Mutations in a minibinder designed against dCMP deaminase

This site on dCMP deaminase posed a problem of mixed chemistry: nonpolar side chains lay beside charged residues and exposed backbone groups. A binder had to cover the greasy surface while compensating the polar groups that it stripped of water.

Target sequence: MYMRIAHIAAERSYARRLKVGCVIVKNHSIISFGWNGMPTGYDNCCEMEVNGETVTRPEVQHAELNAIAKLAENGYSSKGASIFITHSPCIHCALLIQKCGITEVFYHELYRSEDGLNFLKRAGIRVEQL

Starting binder sequence: QKYSPKEKELAKAIYEVNKENSDIELSEEEEEEAIEALLEQPKYSSSSGASKAMKKYLKIMKLR

The predicted pose of the binder on its target:
């Protein structure tokens, strides 16, 4: 249901290495969504070559950041909300999720490390893999 | 025409979930406005312009 829509959002990403999507839900309604991508004013290429290896550009913004920022810019609160993310959040996104008052995190696929998940659990946030 | 099938799929999916979970009744015109607001998201996920469109959507759907 919500996780399926997060995957649909991920398909909007121009990233070639990993497409991440998310939705933020409050009172059973989707109040924001996002996918990973370049900031406004950049081209949409999310990768660069470094010594013959394709890597993600450092300017790429995470799906979670984009969804949370959209709410903040609109004056809407994510306090008490749930977030559904196609991939587990990194530690930096986990810190943001916690500070924005999100109380539940659902993810589909573990990506890279569990540092973000472990932080969220220690912070008392409900974390579940779907 | 201006919107890809993937853009339309996302907008319709969000709209349908939110309508299903609410008691609101929208006219055909209000429904079209709500879906258009969801479609007005920019191509890039960075979303300053999209914030105004999302605010319009939430107002139409009476979500606070």
């Amino acid at each position: 249901m919500y996780m399926r829509i997060a995957h649909i959002a991920a398909e909007r990403s121009y990233a070639r290495r990993l497409k991440v999507g998310c939705v933020i839900v409050k009172n059973h309604s989707i109040i924001s969504f996002g996918w990973n991508g370049m900031p406004t004013g950049y081209d949409n290429c999310c990768e660069m070559e470094v010594n013959g290896e394709t890597v993600t550009r450092p300017e790429v913004q995470h799906a979670e950041l984009n969804a949370i920022a959209k709410l903040a810019e609109n004056g809407y609160s994510s306090k008490g909300a749930s977030i559904f993310i196609t991939h587990s959040p990194c530690i930096h996104c986990a810190l943001l999720i916690q500070k924005c008052g999100i109380t539940e995190v659902f993810y589909h696929e573990l990506y890279r490390s569990e540092d973000g998940l472990n932080f969220l659990k220690r912070a008392g946030i409900r974390v579940e893999q779907l | 025409q201006k919107y890809s099938p993937k853009e339309k799929e996302l907008a319709k999916a969000i709209y349908e979930v939110n309508k299903e979970n609410s008691d609101i009744e929208l006219s055909e015109e209000e429904e079209e406005e709500a879906i258009e607001a969801l479609l007005e998201q920019p191509k890039y996920s960075s979303s300053s312009g999209a914030s105004k469109a999302m605010k319009k959507y939430l107002k139409i759907m009476k979500l606070r």

All structures, and the effects of all mutations, were computational predictions rather than measurements. The first helix of the 64-residue binder lay along target I5, I8, R12, I30 and F33, its second helix approached F33, and its third lay near I31, N74 and Y76. Each mutant was made from, and compared with, the running best, initially the starting design. Mutated positions always refer to the binder.

Mutant 1. Q to M at position 41, with Y to F at position 44, left predicted affinity about the same. M41 lost the glutamine's hydrogen bond to target K70 but packed against both K70 and F33, perhaps an even trade. Neither aromatic residue at position 44 held a steady contact. The starting design was retained.

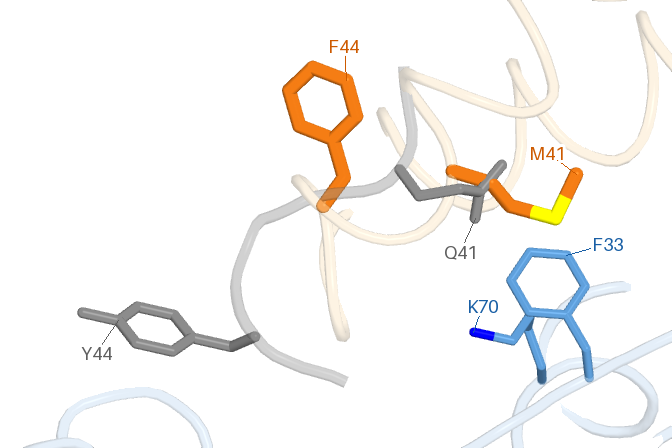
Q to M at position 41 and Y to F at position 44 near target F33 and K70, with the old binder laid onto the new pose (old side chains gray, new ones orange, target residues blue). Throughout, dashed lines are the polar contacts of just the one model drawn; some don't hold up in repeat predictions, and the text doesn't count them.

Mutant 2. N to S at position 21 and S to N at position 46 ranked level with the running best and were not kept. S21 stayed against target H28 but exchanged hydrogen bonds to Y2 and the H28 backbone for one to S29. N46 abandoned the serine's hydrogen bonds to target T40 and rested on N66.

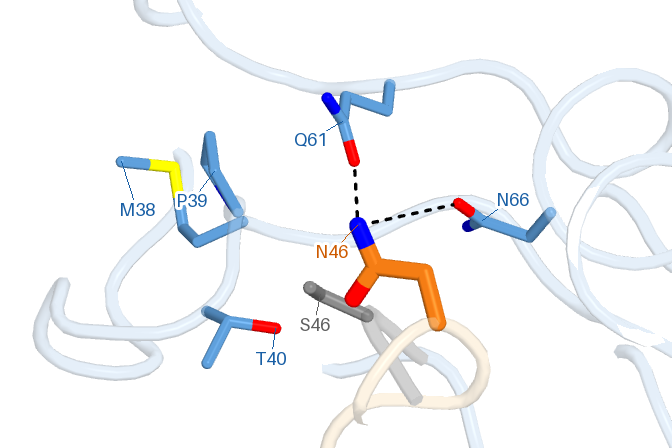
S to N at position 46, with target T40, Q61 and N66.

Mutant 3. With S to G at position 45 and M to Q at position 54, predicted binding was essentially unchanged. M54 had lain on target I31, S32 and F33, whereas Q54 hydrogen-bonded to S32, N74 and the I31 backbone and leaned on K70. Position 45 only grazed the target before and after. The pair was set aside.

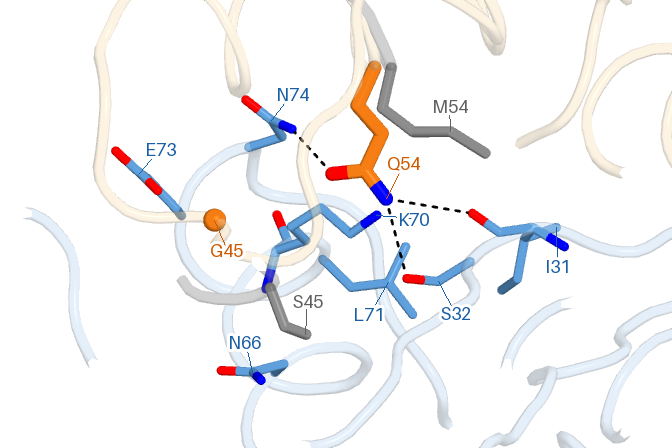
M to Q at position 54 and S to G at position 45, with target I31, S32, K70 and N74.

Mutant 4. E to Y at position 7 plus K to H at position 52 gave a poorer predicted binder. E7 had formed a salt bridge with target R12, while K52 had scarcely reached N74. The mutant could not be placed reliably, so its contacts were unknown, but an uncharged tyrosine could not have preserved that salt bridge.

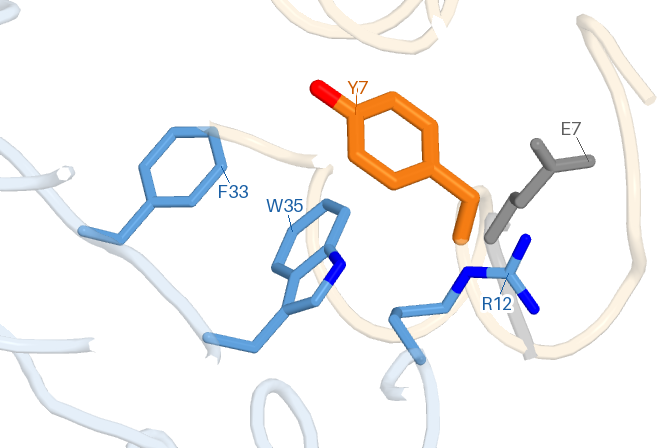
E to Y at position 7, with target R12, F33 and W35.

Mutant 5. N to S at position 21 and L to F at position 38 decreased predicted affinity, and no dependable pose emerged. Because S21 had been tolerated in mutant 2, suspicion fell on position 38. The leucine had only brushed target F33, and a bulkier ring may have crowded the interface or the binder's own fold.

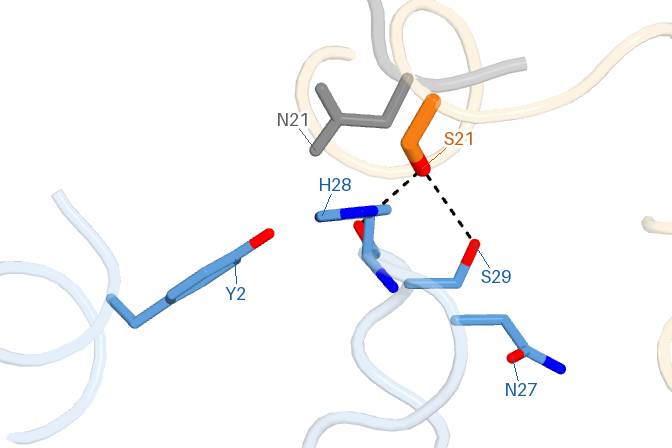
N to S at position 21, with target Y2, H28 and S29.

Mutant 6. V to L at position 17, with S to R at position 47, made little difference to the ranking. The larger leucine kept the valine's contacts with target Y2 and I5 and also reached M1 and I30. Position 47 remained at the fringe, near target T40 and E73. The broader packing brought no net gain, and the starting design stood.

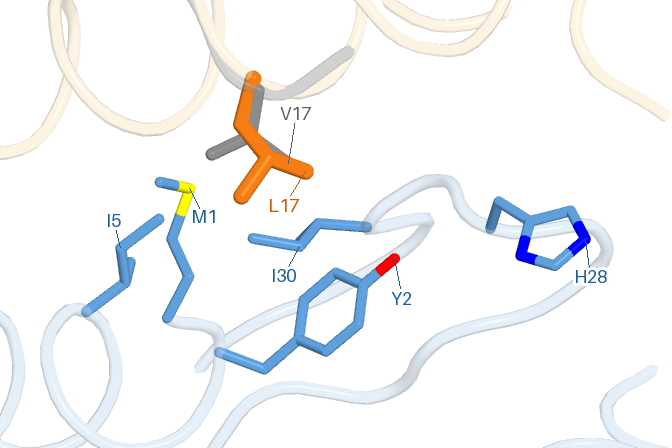
V to L at position 17, with target M1, Y2, I5 and I30.

Mutant 7. S to N at position 45 and S to I at position 51 produced a comparable predicted binder, which was not adopted. Unlike the loosely engaged serine, N45 hydrogen-bonded to target N66 and the W35 backbone. I51 packed against target K70 and E73 and kept the backbone bond to N74, but lacked the hydroxyl that had bonded to E73. Gain and loss may have cancelled.

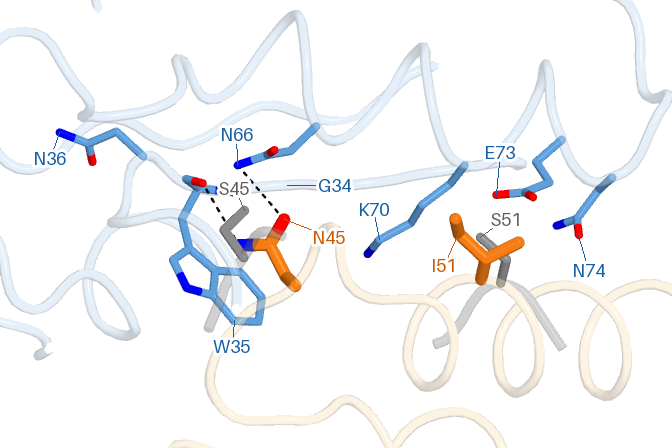
S to N at position 45 and S to I at position 51, with target W35, N66, K70 and E73.

Mutant 8. After Y to L at position 44 and L to G at position 58, predicted affinity held steady, as did the running best. L44 merely skimmed target T40 and G41. Glycine gave up the leucine's packing on target I31 and Y76, although a new hydrogen bond from the binder's K59 backbone to Y76 may have compensated.

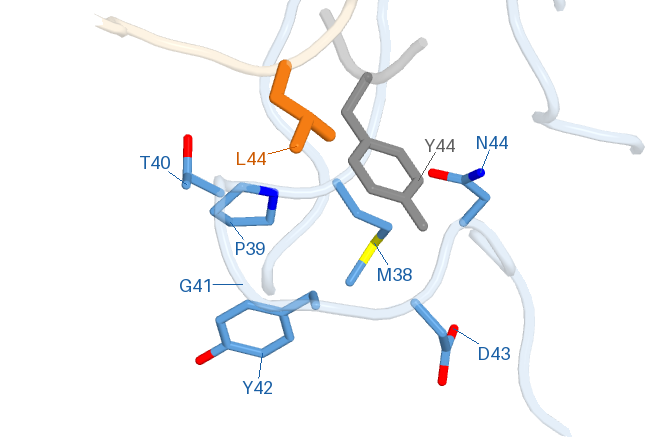
Y to L at position 44, with target M38 through N44.

Mutant 9. E to R at position 7 and Y to I at position 44 were predicted to weaken binding. The mutant's placement was too uncertain to assign contacts. Since Y44 had no stable partner and other replacements had been tolerated, the likelier cause was the charge reversal, which put a positive side chain where E7 had paired with target R12.

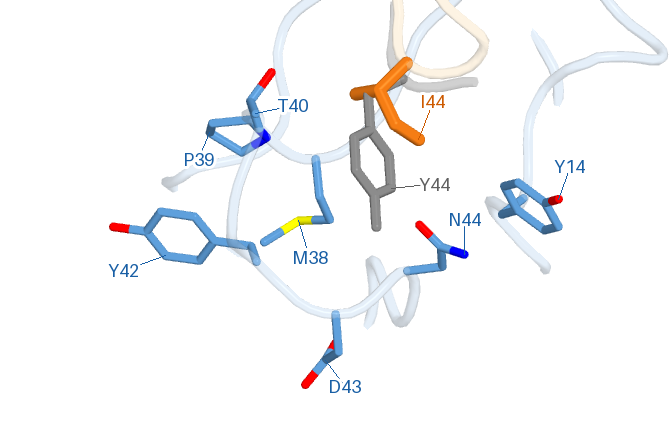
Y to I at position 44, with target Y14, M38, T40 and Y42.

Mutant 10. P to A at position 42 together with M to Q at position 54 greatly increased predicted affinity, and this became the running best. P42 had hardly touched target R12, but the backbones of binder A42 and K43 now hydrogen-bonded to it, possibly because removing the proline ring let the chain adjust. Q54 replaced methionine's nonpolar contacts with bonds to target S32, N74 and the I31 backbone. Those bonds had also formed in mutant 3 without a gain, so either A42 mattered here or G45 had masked a benefit there.

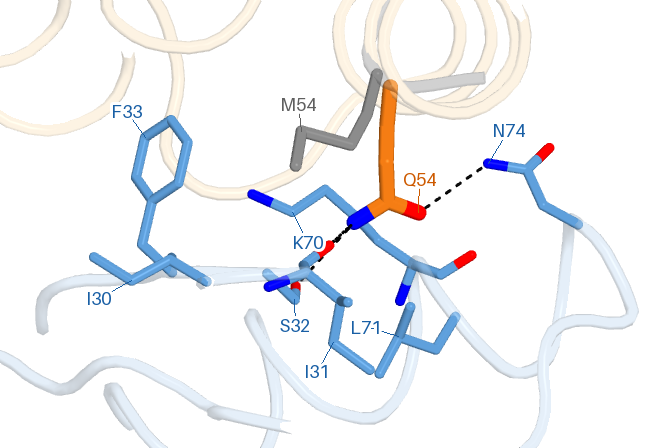
M to Q at position 54, with target I31, S32, F33, K70 and N74.

Mutant 11. N to H at position 18 and Q to E at position 54 ranked worse than the new running best. E54 still bonded to target N74 but no longer to S32 or the I31 backbone, consistent with a carboxylate lacking the amide's donor group. H18 kept the bond to the target I30 backbone and added one to S29, while nearby binder V17 lost contact with target Y2 and I5. Either mutation could have been responsible.

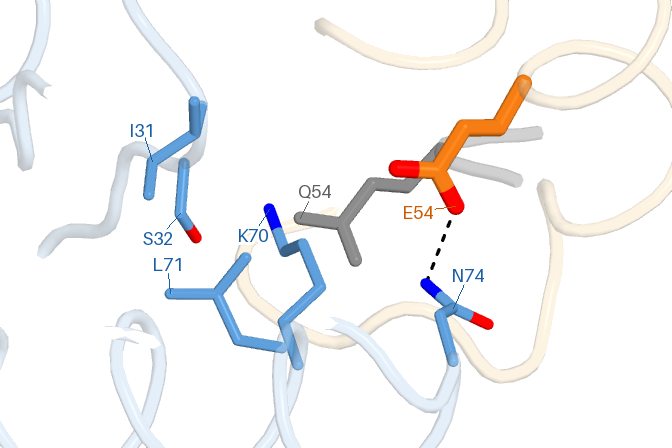
Q to E at position 54, with target I31, S32 and N74.

Mutant 12. Q to M at position 41, with S to G at position 45, lowered predicted affinity. Both residues at position 41 lay against target F33. In the running best, S45 packed against target W35 and N66 and hydrogen-bonded to N66 and the W35 backbone. Glycine retained only the backbone bond to target K70, making the missing side chain the more plausible cause.

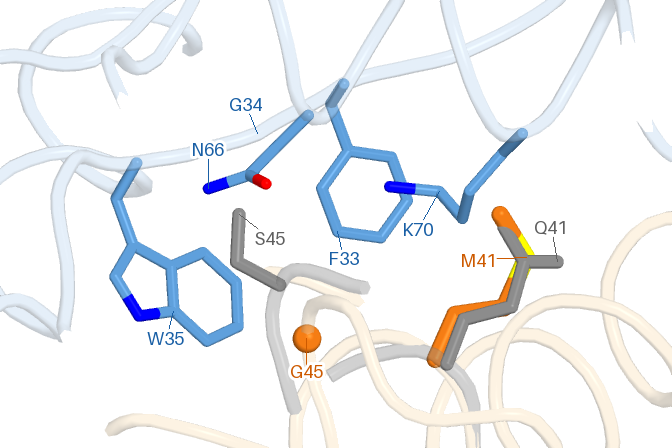
S to G at position 45 and Q to M at position 41, with target F33, W35, N66 and K70.

Mutant 13. S to N at position 45 and R to Q at position 64 were predicted to strengthen binding, and both were carried forward. N45 kept most of the serine's contacts, while binder S46 took over hydrogen bonding to target N66. Q64 packed against and hydrogen-bonded to target Y76, which arginine had barely reached, and binder Q54 gained a bond to the target L71 backbone. The two mutations' contributions could not be separated.

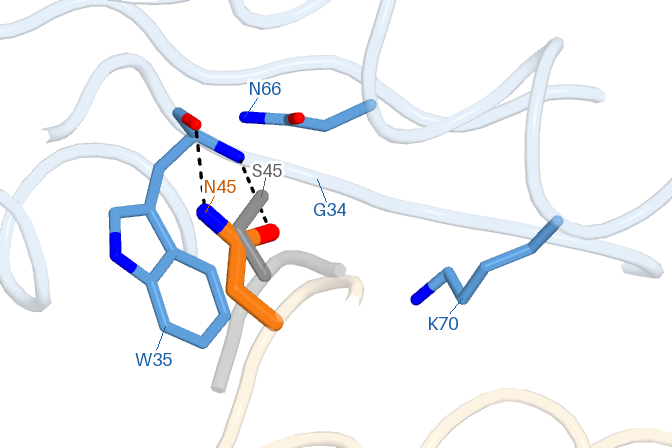
S to N at position 45, with target G34, W35, N66 and K70.

Mutant 14. I to M at position 14 plus Q to F at position 64 yielded a poorer predicted binder than mutant 13. M14 still met target I30 and F33 but lost I5, suggesting that branched isoleucine fitted this nonpolar patch more closely. F64 stayed against target Y76 without the glutamine's hydrogen bond. Either loss might have mattered.

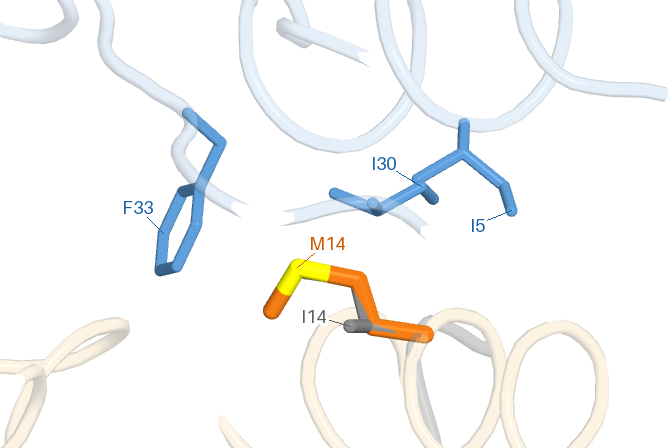
I to M at position 14, with target I5, I30 and F33.

Mutant 15. With E to L at position 7 and L to V at position 58, predicted affinity decreased sharply. L7 touched target R12 but could not form the salt bridge, and the shorter V58 reached Y76 but not I31. Binder Q64 also lost its bond to target Y76. Glycine had been tolerated at position 58, albeit in the starting design, which pointed more toward the lost charge at position 7.

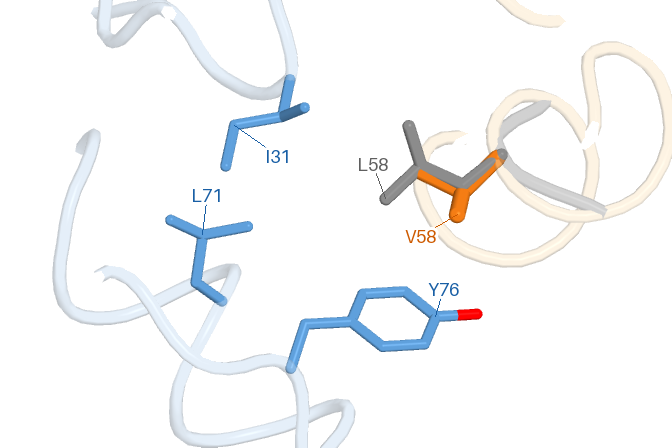
L to V at position 58, with target I31, L71 and Y76.

Mutant 16. Q to K at position 54 and K to E at position 55 ranked far worse. K54 kept the bond to the target I31 backbone but lost those to S32, N74 and the L71 backbone, and E55 largely withdrew from target Y76. Lysine, which donates hydrogen bonds but cannot accept them, probably fitted this network poorly, and its charge may have been unwelcome near target K70.

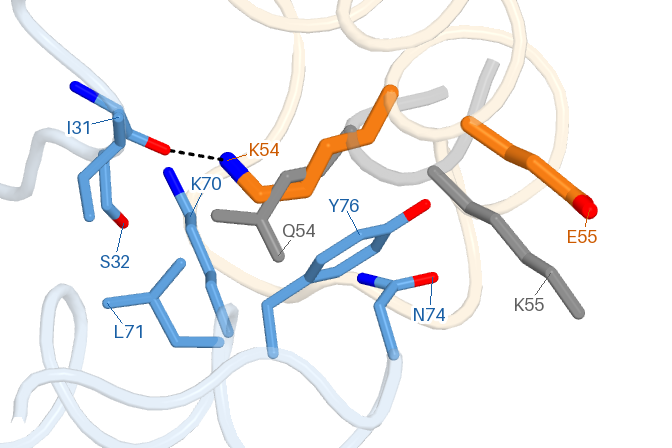
Q to K at position 54 and K to E at position 55, with target I31, S32, K70, N74 and Y76.

The best design overall was mutant 13, a far better predicted binder than the start, with a confidently modelled interface. It carried P to A at position 42, S to N at position 45, M to Q at position 54 and R to Q at position 64.

Final binder sequence: QKYSPKEKELAKAIYEVNKENSDIELSEEEEEEAIEALLEQAKYNSSSGASKAQKKYLKIMKLQ

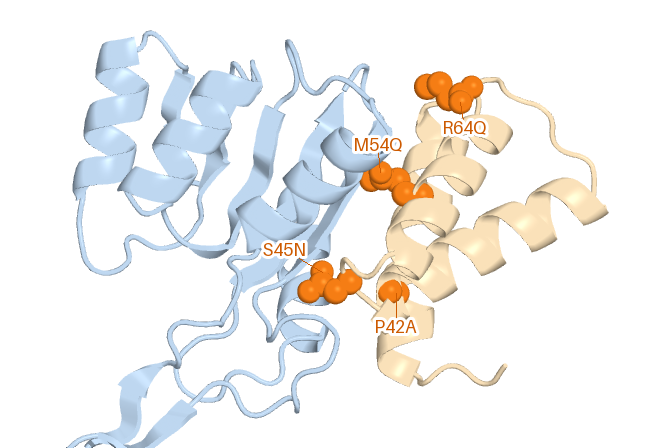
The final complex, with the target pale blue, the binder pale orange and side chains that differ from the start as orange spheres.

Because mutations always came in pairs, the preferences of single positions remained inferences. On the binder's first helix, the predictions favored an acidic residue at position 7, opposite target R12, beside aliphatic side chains covering target I5, I8, I30 and F33: the unvaried L10, isoleucine at 14, and valine or leucine at 17. Elsewhere they favored alanine over proline at 42, where the backbone met target R12, and neutral amides facing polar groups. These were asparagine at 45 for the target W35 backbone, glutamine at 54 for target S32, N74 and the I31 and L71 backbones, and glutamine at 64 for target Y76. In the improved designs, the predictions argued against either charge at 54, glycine at 45, and methionine at 14 combined with phenylalanine at 64. Most consistently, they disfavored losing the negative charge at position 7.